Side-chain changes in a minibinder against an Amblyomma maculatum Kunitz protein

The target is a BPTI/Kunitz inhibitor domain-containing protein from Amblyomma maculatum, or possibly one domain of it.

Target sequence: MATTILRLRTMVVILIAYSPSLPFVKGAARSHRCLSAPTVEDCSIVRLKWSFIAGTNKCEHDFVCADHLNSFESERECNSTCPPVPTLKPKPKVYNCEYYLTHLYLCRKTSLSQHYDKRRILHIILWFTHCKGSESKVYSYDIYTHKCKDWSKYSPKIPK

Starting binder: SLEGLNEEEEAEVEEMKIVLDEVVFYLLRKIQSKEDAKELVNAYNSGDLELLLRAAIRISRELIKKTKDEKMKKILKAIVRSLKIYLKKFFGMQ

The two are predicted to dock like this:
Amino acid sequence: MATTILRLRTMVVILIAYSPSLPFVKGAARSHRCLSAPTVEDCSIVRLKWSFIAGTNKCEHDFVCADHLNSFESERECNSTCPPVPTLKPKPKVYNCEYYLTHLYLCRKTSLSQHYDKRRILHIILWFTHCKGSESKVYSYDIYTHKCKDWSKYSPKIPK
Amino acid sequence: SLEGLNEEEEAEVEEMKIVLDEVVFYLLRKIQSKEDAKELVNAYNSGDLELLLRAAIRISRELIKKTKDEKMKKILKAIVRSLKIYLKKFFGMQ
């Protein structure tokens, strides 16, 4: 048996021929907290926190039970506790409006505005700026049209 | 009213405000109805926590009915559960 975890039932032993975790040696790089899949079920309160996702091999920002062991207040804490498994390569990042819309914690300033267009249709706009890796740009998401736009910092249409 | 709270209850109100911010930004990415979006934004800007709780619960329930995404449905149900706990504890259910 190569690991303490694998000894639990021994039913998995035959399939795990010593690609072992050495929990005390490799466990210094990873916590057991990373092994539990995050959930929003069977708890009272959910929070938008960071959890390690085995399927994507990275920490992701999504709702999770507030007291879940695989939940962290910051990306840095999650990455430190649950570093990626080294055998996987991350996909290249594309730093655009849609990326930051799903990673709003990277943007230090957000605000909401609303206006009526020429047809008197209400538009509600989420603005997000000062985004890590794209500090010179302003982003907007129009909830009515579902359009996400990148703006130059100097665009006259950006609310002050 | 949120008057007369002990230290533990005051801490829970602060956590509730954090949860509400998280929920509002989540819902604004999911809402398709302009009337619902206006209601949520107005409630958020009003500073009235009970109004915001009630608006977020109603809107989350409408999204649950409409969504075909099972992960989103689970998240929305969990949001409703969390917000109903705060609503009952601090503002009463009638």

No binding measurements lie behind this account; every structure and effect is a prediction.

The first design changed the binder's glutamate 22 to histidine and arginine 81 to tyrosine. According to the prediction, it held the target far worse than the reference, meaning the best design so far, here the starting binder. In helix 1, Glu22 had formed a salt bridge with the target's Arg47 and a hydrogen bond to its Leu48 backbone, whereas histidine only grazed the surface. In helix 4, Arg81 had bonded to the target's Val40 and Cys43 backbone, whereas tyrosine lay against the target's Arg47. The pose shifted, plausibly because polar anchors vanished from both helices.

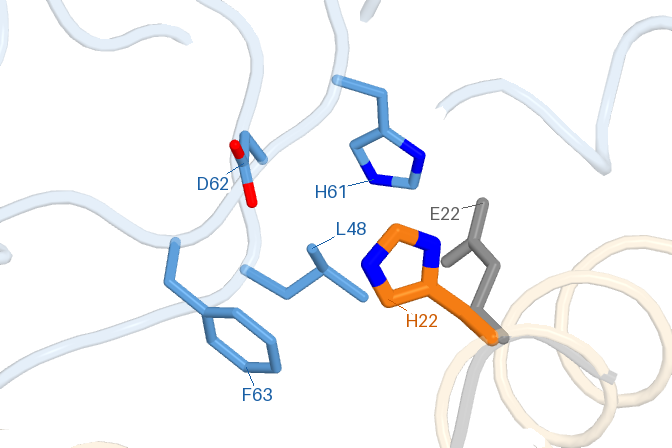
Glutamate 22 to histidine near the target's Leu48, His61 and Phe63, with the old binder laid onto the new pose, the old side chain gray, the new one orange and target residues blue. Dashes in these pictures mark polar contacts in a single prediction; the text counts only contacts that most of the models share.

Next came isoleucine 18 to proline with isoleucine 79 to leucine. Here predicted binding fell sharply. Leu79 rested on the target's Phe63 just as isoleucine had, and Pro18 gave up only a faint contact with the target's Arg47. Proline lacks the backbone hydrogen that a helix uses for bonding, so a disturbed helix 1 was a likelier cause than lost contact.

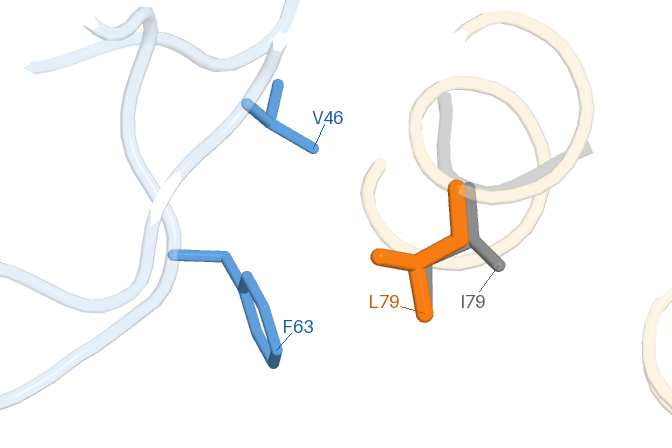
Isoleucine 79 to leucine beside the target's Val46 and Phe63.

When introduced together, glutamate 22 to aspartate and tyrosine 26 to tryptophan had little effect on predicted binding. Trp26, in helix 1, kept the aromatic contact with the target's Phe63. The shorter Asp22 still touched the target's Leu48 but made neither the salt bridge nor the backbone bond, suggesting that these were dispensable in this setting. The reference stayed as it was.

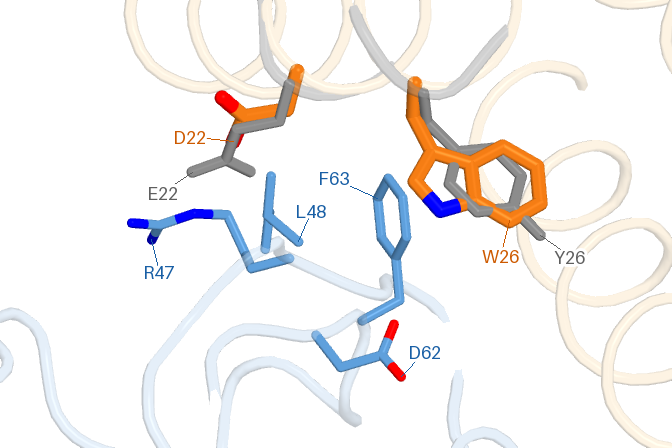
Glutamate 22 to aspartate and tyrosine 26 to tryptophan, with the target's Arg47, Leu48 and Phe63.

The design with lysine 38 to isoleucine and isoleucine 75 to tryptophan looked, in the model, like a much worse binder than the reference. In helix 2, Ile38 packed against the target's Leu122 and Ile124 but could not make lysine's hydrogen bond to its Tyr116. In helix 4, Trp75 kept contact with the target's Phe63, bonded to that residue's backbone and reached the target's Val40. Elsewhere, the binder's Leu28 left the target's Leu112, so the new contacts may have come at the expense of overall fit.

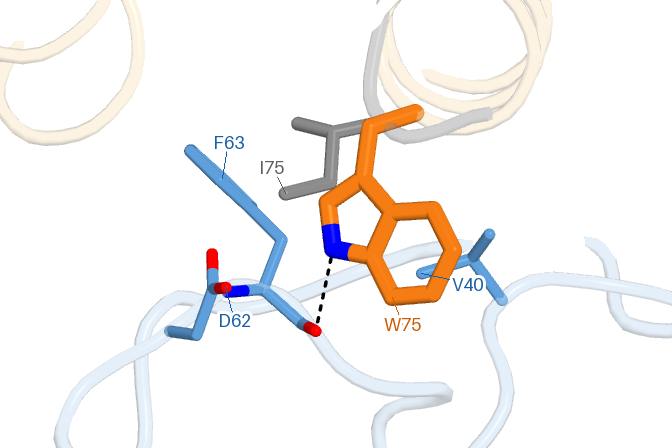
Isoleucine 75 to tryptophan among the target's Val40, Asp62 and Phe63.

For lysine 38 to tryptophan with serine 82 to leucine, the computed call was that binding went steeply down. The binder could not be placed on the target with confidence. Ser82, in helix 4, had nestled against the target's Ile45 and bonded to the backbone of its Ser44 and Val46. Leucine is larger and has no hydroxyl for such bonds, though the bulk of Trp38 could also have been responsible.

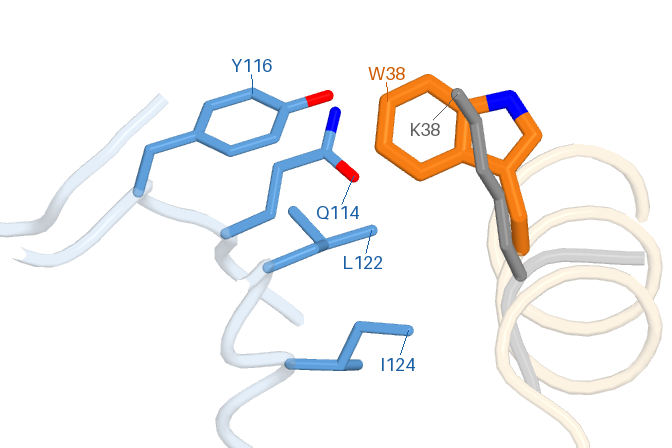
Lysine 38 to tryptophan near the target's Gln114, Tyr116, Leu122 and Ile124.

Phenylalanine 25 to glutamate and alanine 78 to methionine were predicted to make the binder far worse at holding the target. Again no reliable pose emerged. Phe25, in helix 1, had lain on the target's Leu126, a poor partner for a charge. Ala78, in helix 4, had fitted against the target's Val40 and Val46, where methionine may have lacked room. Either change could have done the damage.

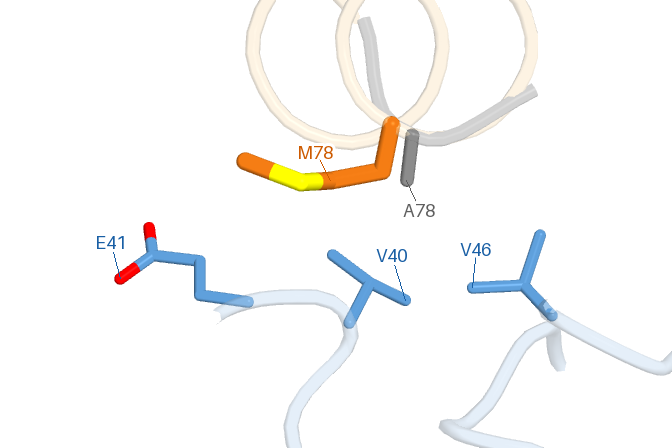
Alanine 78 to methionine by the target's Val40, Glu41 and Val46, with the variant laid onto the earlier design's pose.

Arginine 29 to lysine was paired with tyrosine 86 to tryptophan. Here modelled binding dropped a long way. Trp86, in helix 4, covered the target's Ile45 as tyrosine had. Arg29, in helix 1, had packed on the target's Leu101 and bonded to its backbone, while lysine merely brushed the target's Tyr141 and His146. Keeping the charge did not preserve the contact, perhaps because arginine's reach and flat tip mattered more.

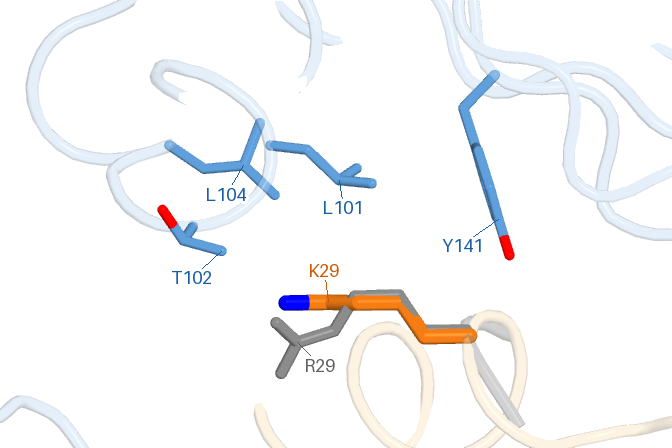
Arginine 29 to lysine near the target's Leu101, Leu104 and Tyr141.

When introduced into the binder, phenylalanine 25 to tyrosine and serine 82 to arginine severely impaired predicted binding. Tyr25 moved from the target's Leu126 to its Leu104. Arg82 kept the bond to the target's Ser44 backbone but lost the one to its Val46. The binder's nearby Ile85 came away from the target's Ser44 and Ile45, as if the long arginine had propped helix 4 off this loop.

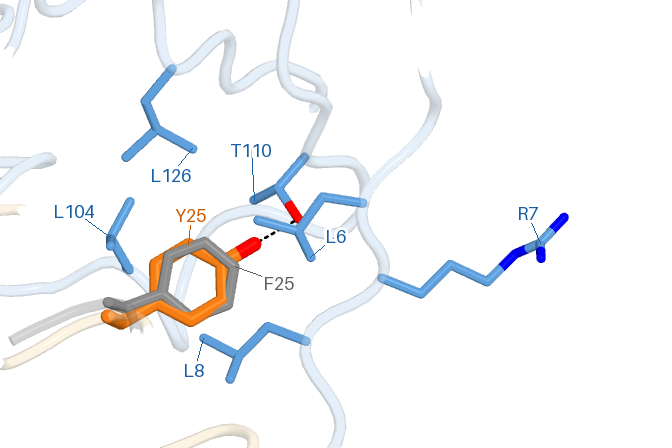
Phenylalanine 25 to tyrosine with the target's Leu104, Thr110 and Leu126.

The design combining phenylalanine 25 to tyrosine with lysine 74 to arginine looked, by prediction, about as good as the reference, which was retained. Tyr25 found no lasting contact, and Arg74, in helix 4, lost lysine's salt bridge to the target's Glu41. The binder's Arg29 also lost its backbone bond. None of these interactions seemed essential, and the tolerance of Tyr25 pointed to Arg82 as the main problem in the previous design.

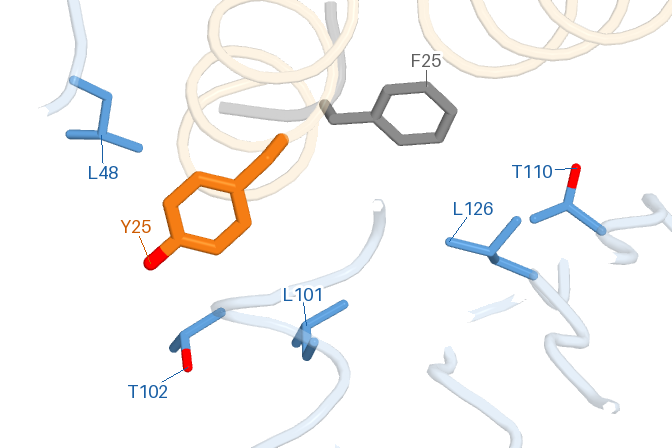
Phenylalanine 25 to tyrosine near the target's Leu101, Thr110 and Leu126.

For valine 19 to alanine with glutamate 22 to aspartate, the call was that predicted binding went up. Both changes were carried into a new reference. In helix 1, Val19 had only skimmed the target, whereas Ala19 packed against its Arg47. Asp22 kept just the contact with the target's Leu48, and the binder's Glu15 took over the salt bridge to the target's Arg47. The smaller side chains may have let that arginine settle along the helix. Asp22 had brought no gain alongside Trp26, but Ala19 was never tested alone, so the credit belonged to the pair.

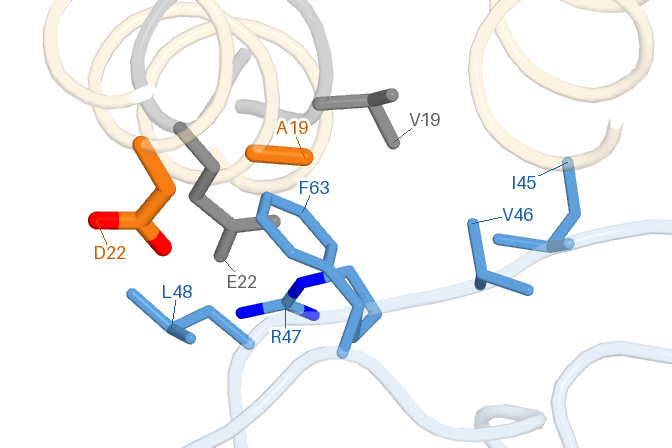
Valine 19 to alanine and glutamate 22 to aspartate around the target's Arg47, Leu48 and Phe63.

According to the prediction, lysine 34 to tryptophan with asparagine 42 to glutamine left the binder much worse at holding the target. Both sat in helix 2. Trp34 kept lysine's contact with the target's Tyr144 and added packing and a backbone bond at its Leu122. Gln42 lost only a marginal touch on the target's Gln114. These contacts did not explain the decline.

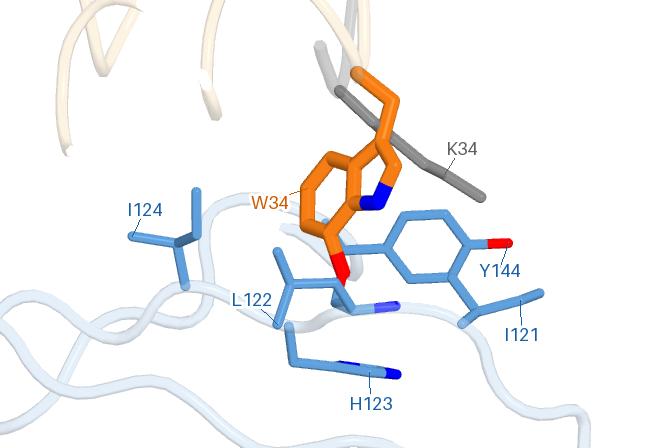
Lysine 34 to tryptophan beside the target's Leu122 and Tyr144.

Lysine 38 to glutamine and serine 82 to aspartate followed. Here computed binding was greatly lowered. Gln38 lay on the target's Leu122, as lysine did in the reference. Asp82 gained a salt bridge with the target's Arg47 but abandoned serine's backbone bonds, and the binder's Ile85 again left the loop. Aspartate normally cannot donate a hydrogen bond, and the new charge pair was probably a poor trade for a close fit.

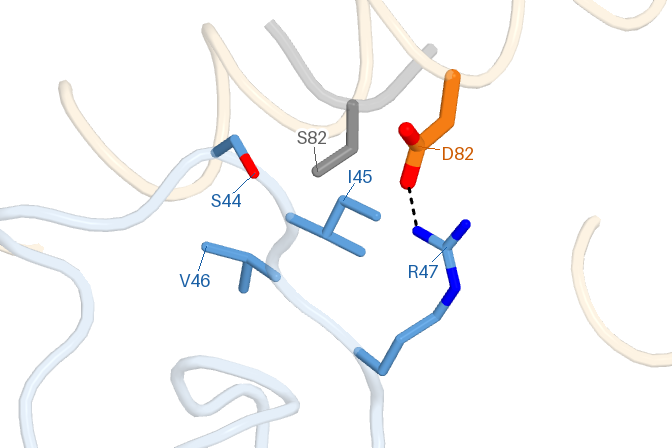
Serine 82 to aspartate with the target's Ser44, Ile45, Val46 and Arg47.

When introduced together, leucine 49 to proline and serine 82 to threonine improved predicted binding, and both entered the reference. Position 49, in helix 3, had no stable target contact before or after, so any effect there was presumably on the binder's own shape. Thr82 lost the bond to the target's Ser44 but kept the one to its Val46 backbone and the packing on its Ile45. A small hydroxyl-bearing side chain with an extra methyl may have suited this partly greasy spot, although the two changes were not separated.

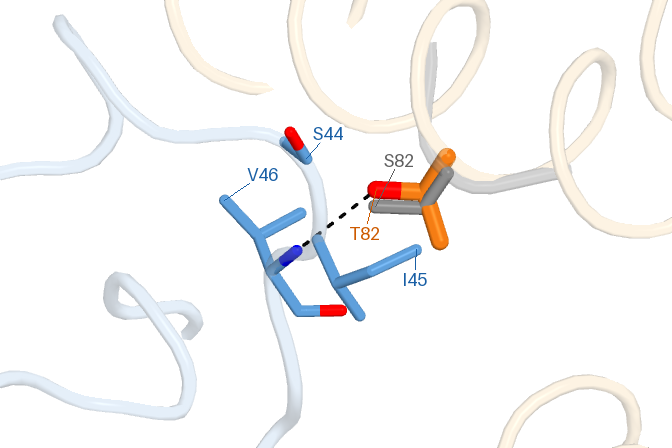
Serine 82 to threonine against the target's Ser44, Ile45 and Val46.

The design with arginine 29 to leucine and threonine 82 to glycine was modelled as a far worse binder than the reference. Leu29 kept the packing on the target's Leu101 and added its Tyr141. Gly82 hardly reached the target, and the binder's Arg81 lost a bond to the target's Ser44 backbone. Glycine removed the hydroxyl and tends to loosen helices, making it a plausible cause, though the binder's Val41 and Tyr44 also left the target's Leu112.

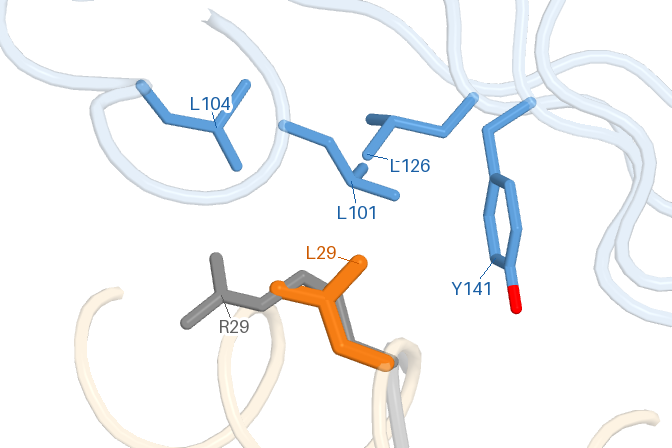
Arginine 29 to leucine among the target's Leu101, Leu104, Leu126 and Tyr141.

For glutamate 15 to tyrosine with glutamate 35 to lysine, the computed call was that binding stayed roughly flat, and neither change was kept. Tyr15 replaced the salt bridge to the target's Arg47 with a hydrogen bond and packing, apparently an even exchange. Position 35, in helix 2, stayed clear of the target with either charge.

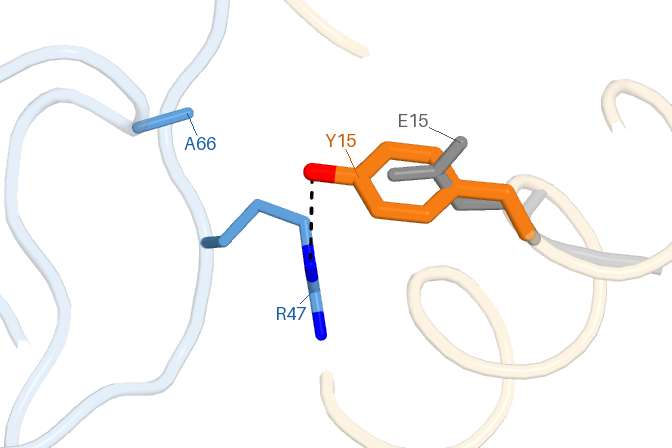
Glutamate 15 to tyrosine near the target's Arg47 and Ala66.

Phenylalanine 25 to leucine and valine 41 to aspartate were predicted to leave the binder about as good at holding the target. Leu25 lost the contact with the target's Leu126, and Asp41, in helix 2, lost valine's packing on its Leu112 and Ile124. These hydrophobic contacts seemed to contribute less than their appearance suggested. The reference was unchanged.

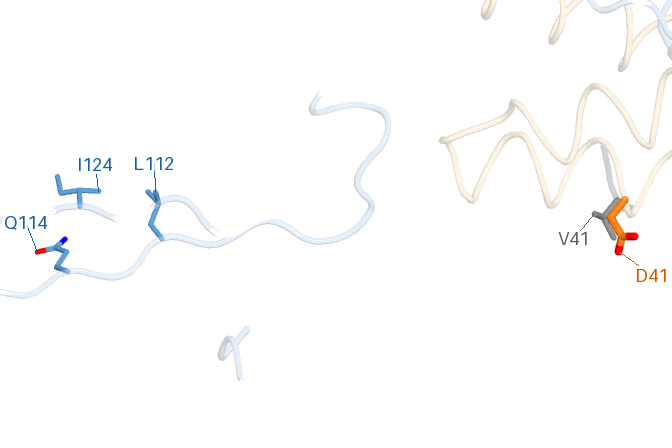
Valine 41 to aspartate by the target's Leu112, Gln114 and Ile124.

Valine 41 to threonine came with lysine 71 to tyrosine. Here predicted binding held about steady, and the reference again stood. Thr41, similar to valine in shape, stayed on the target's Leu112 and touched its Gln114 in place of its Ile124. In helix 4, Tyr71 turned lysine's salt bridge with the target's Asp62 into a hydrogen bond, so a neutral donor appeared sufficient.

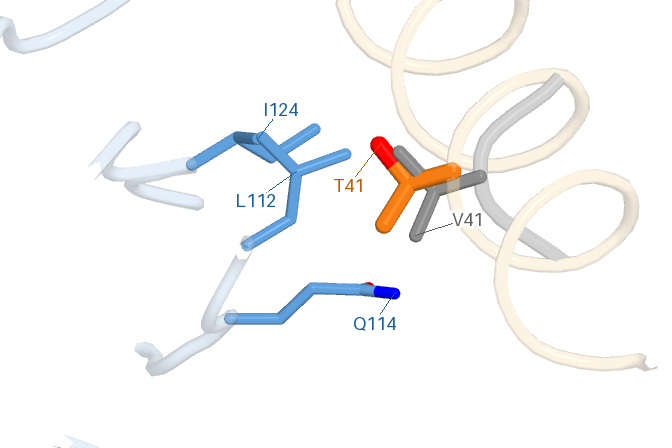
Valine 41 to threonine with the target's Leu112, Gln114 and Ile124.

When introduced into the binder, isoleucine 18 to proline and phenylalanine 25 to asparagine badly impaired modelled binding. Asn25 lost the contact with the target's Leu126, a loss tolerated with leucine or tyrosine. Pro18 packed on the target's Arg47, while the binder's Glu15 and Ala19 let go of it and Asp22 took up the salt bridge. As in the earlier Pro18 design, distortion of helix 1 was a likely cause, perhaps compounded by asparagine's weak preference for helices.

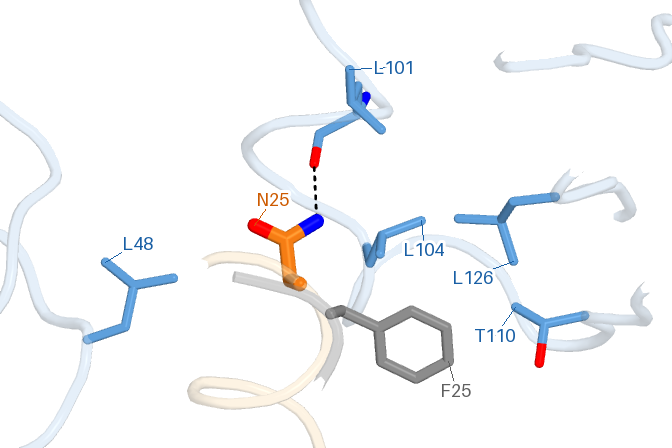
Phenylalanine 25 to asparagine near the target's Leu104, Thr110 and Leu126.

The best design overall carried valine 19 to alanine, glutamate 22 to aspartate, leucine 49 to proline and serine 82 to threonine. It was predicted to bind better than the starting binder, with a confidently modelled interface.

Final binder: SLEGLNEEEEAEVEEMKIALDDVVFYLLRKIQSKEDAKELVNAYNSGDPELLLRAAIRISRELIKKTKDEKMKKILKAIVRTLKIYLKKFFGMQ

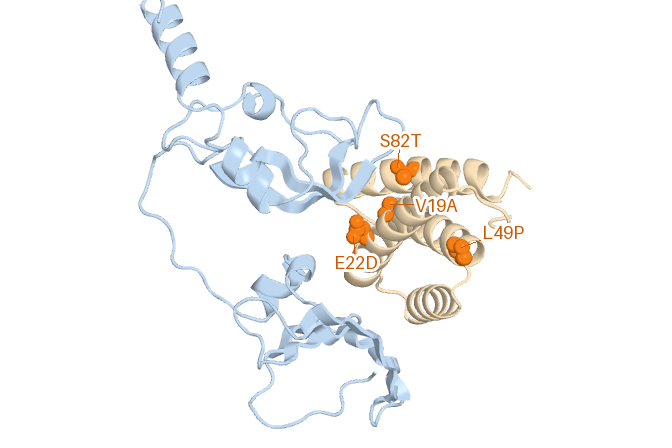
The final complex, with the target pale blue, the binder pale orange and the side chains that differ from the start as orange spheres.

The predictions favored a close fit of helix 4 against the target's stretch from Val40 to Val46. The binder's position 82 did best with a small hydroxyl side chain, threonine or serine, supported by Ala78, the backbone bonds of Arg81, and Ile85 and Tyr86 on the target's Ile45. The target's Phe63 was covered by the binder's hydrophobic Val23, Tyr26, Ile75 and Ile79. Its Arg47 was well served by the binder's small Ala19 and short Asp22, with glutamate or tyrosine at position 15.

Since changes came in pairs, the warnings are inferences. The predictions disfavored bulky, charged or absent side chains at binder position 82, proline at 18 and enlargement at 75 or 78. Every design that replaced the binder's Arg29, Lys34 or Lys38 also fared much worse, so these are best left against the target's Leu101, Tyr144 and Leu122, respectively. Binder positions 35, 41, 71 and 74 were more forgiving, as was 25 with tyrosine or leucine. Overall, the predictions favored small adjustments that preserved the fit over large side chains that added contacts.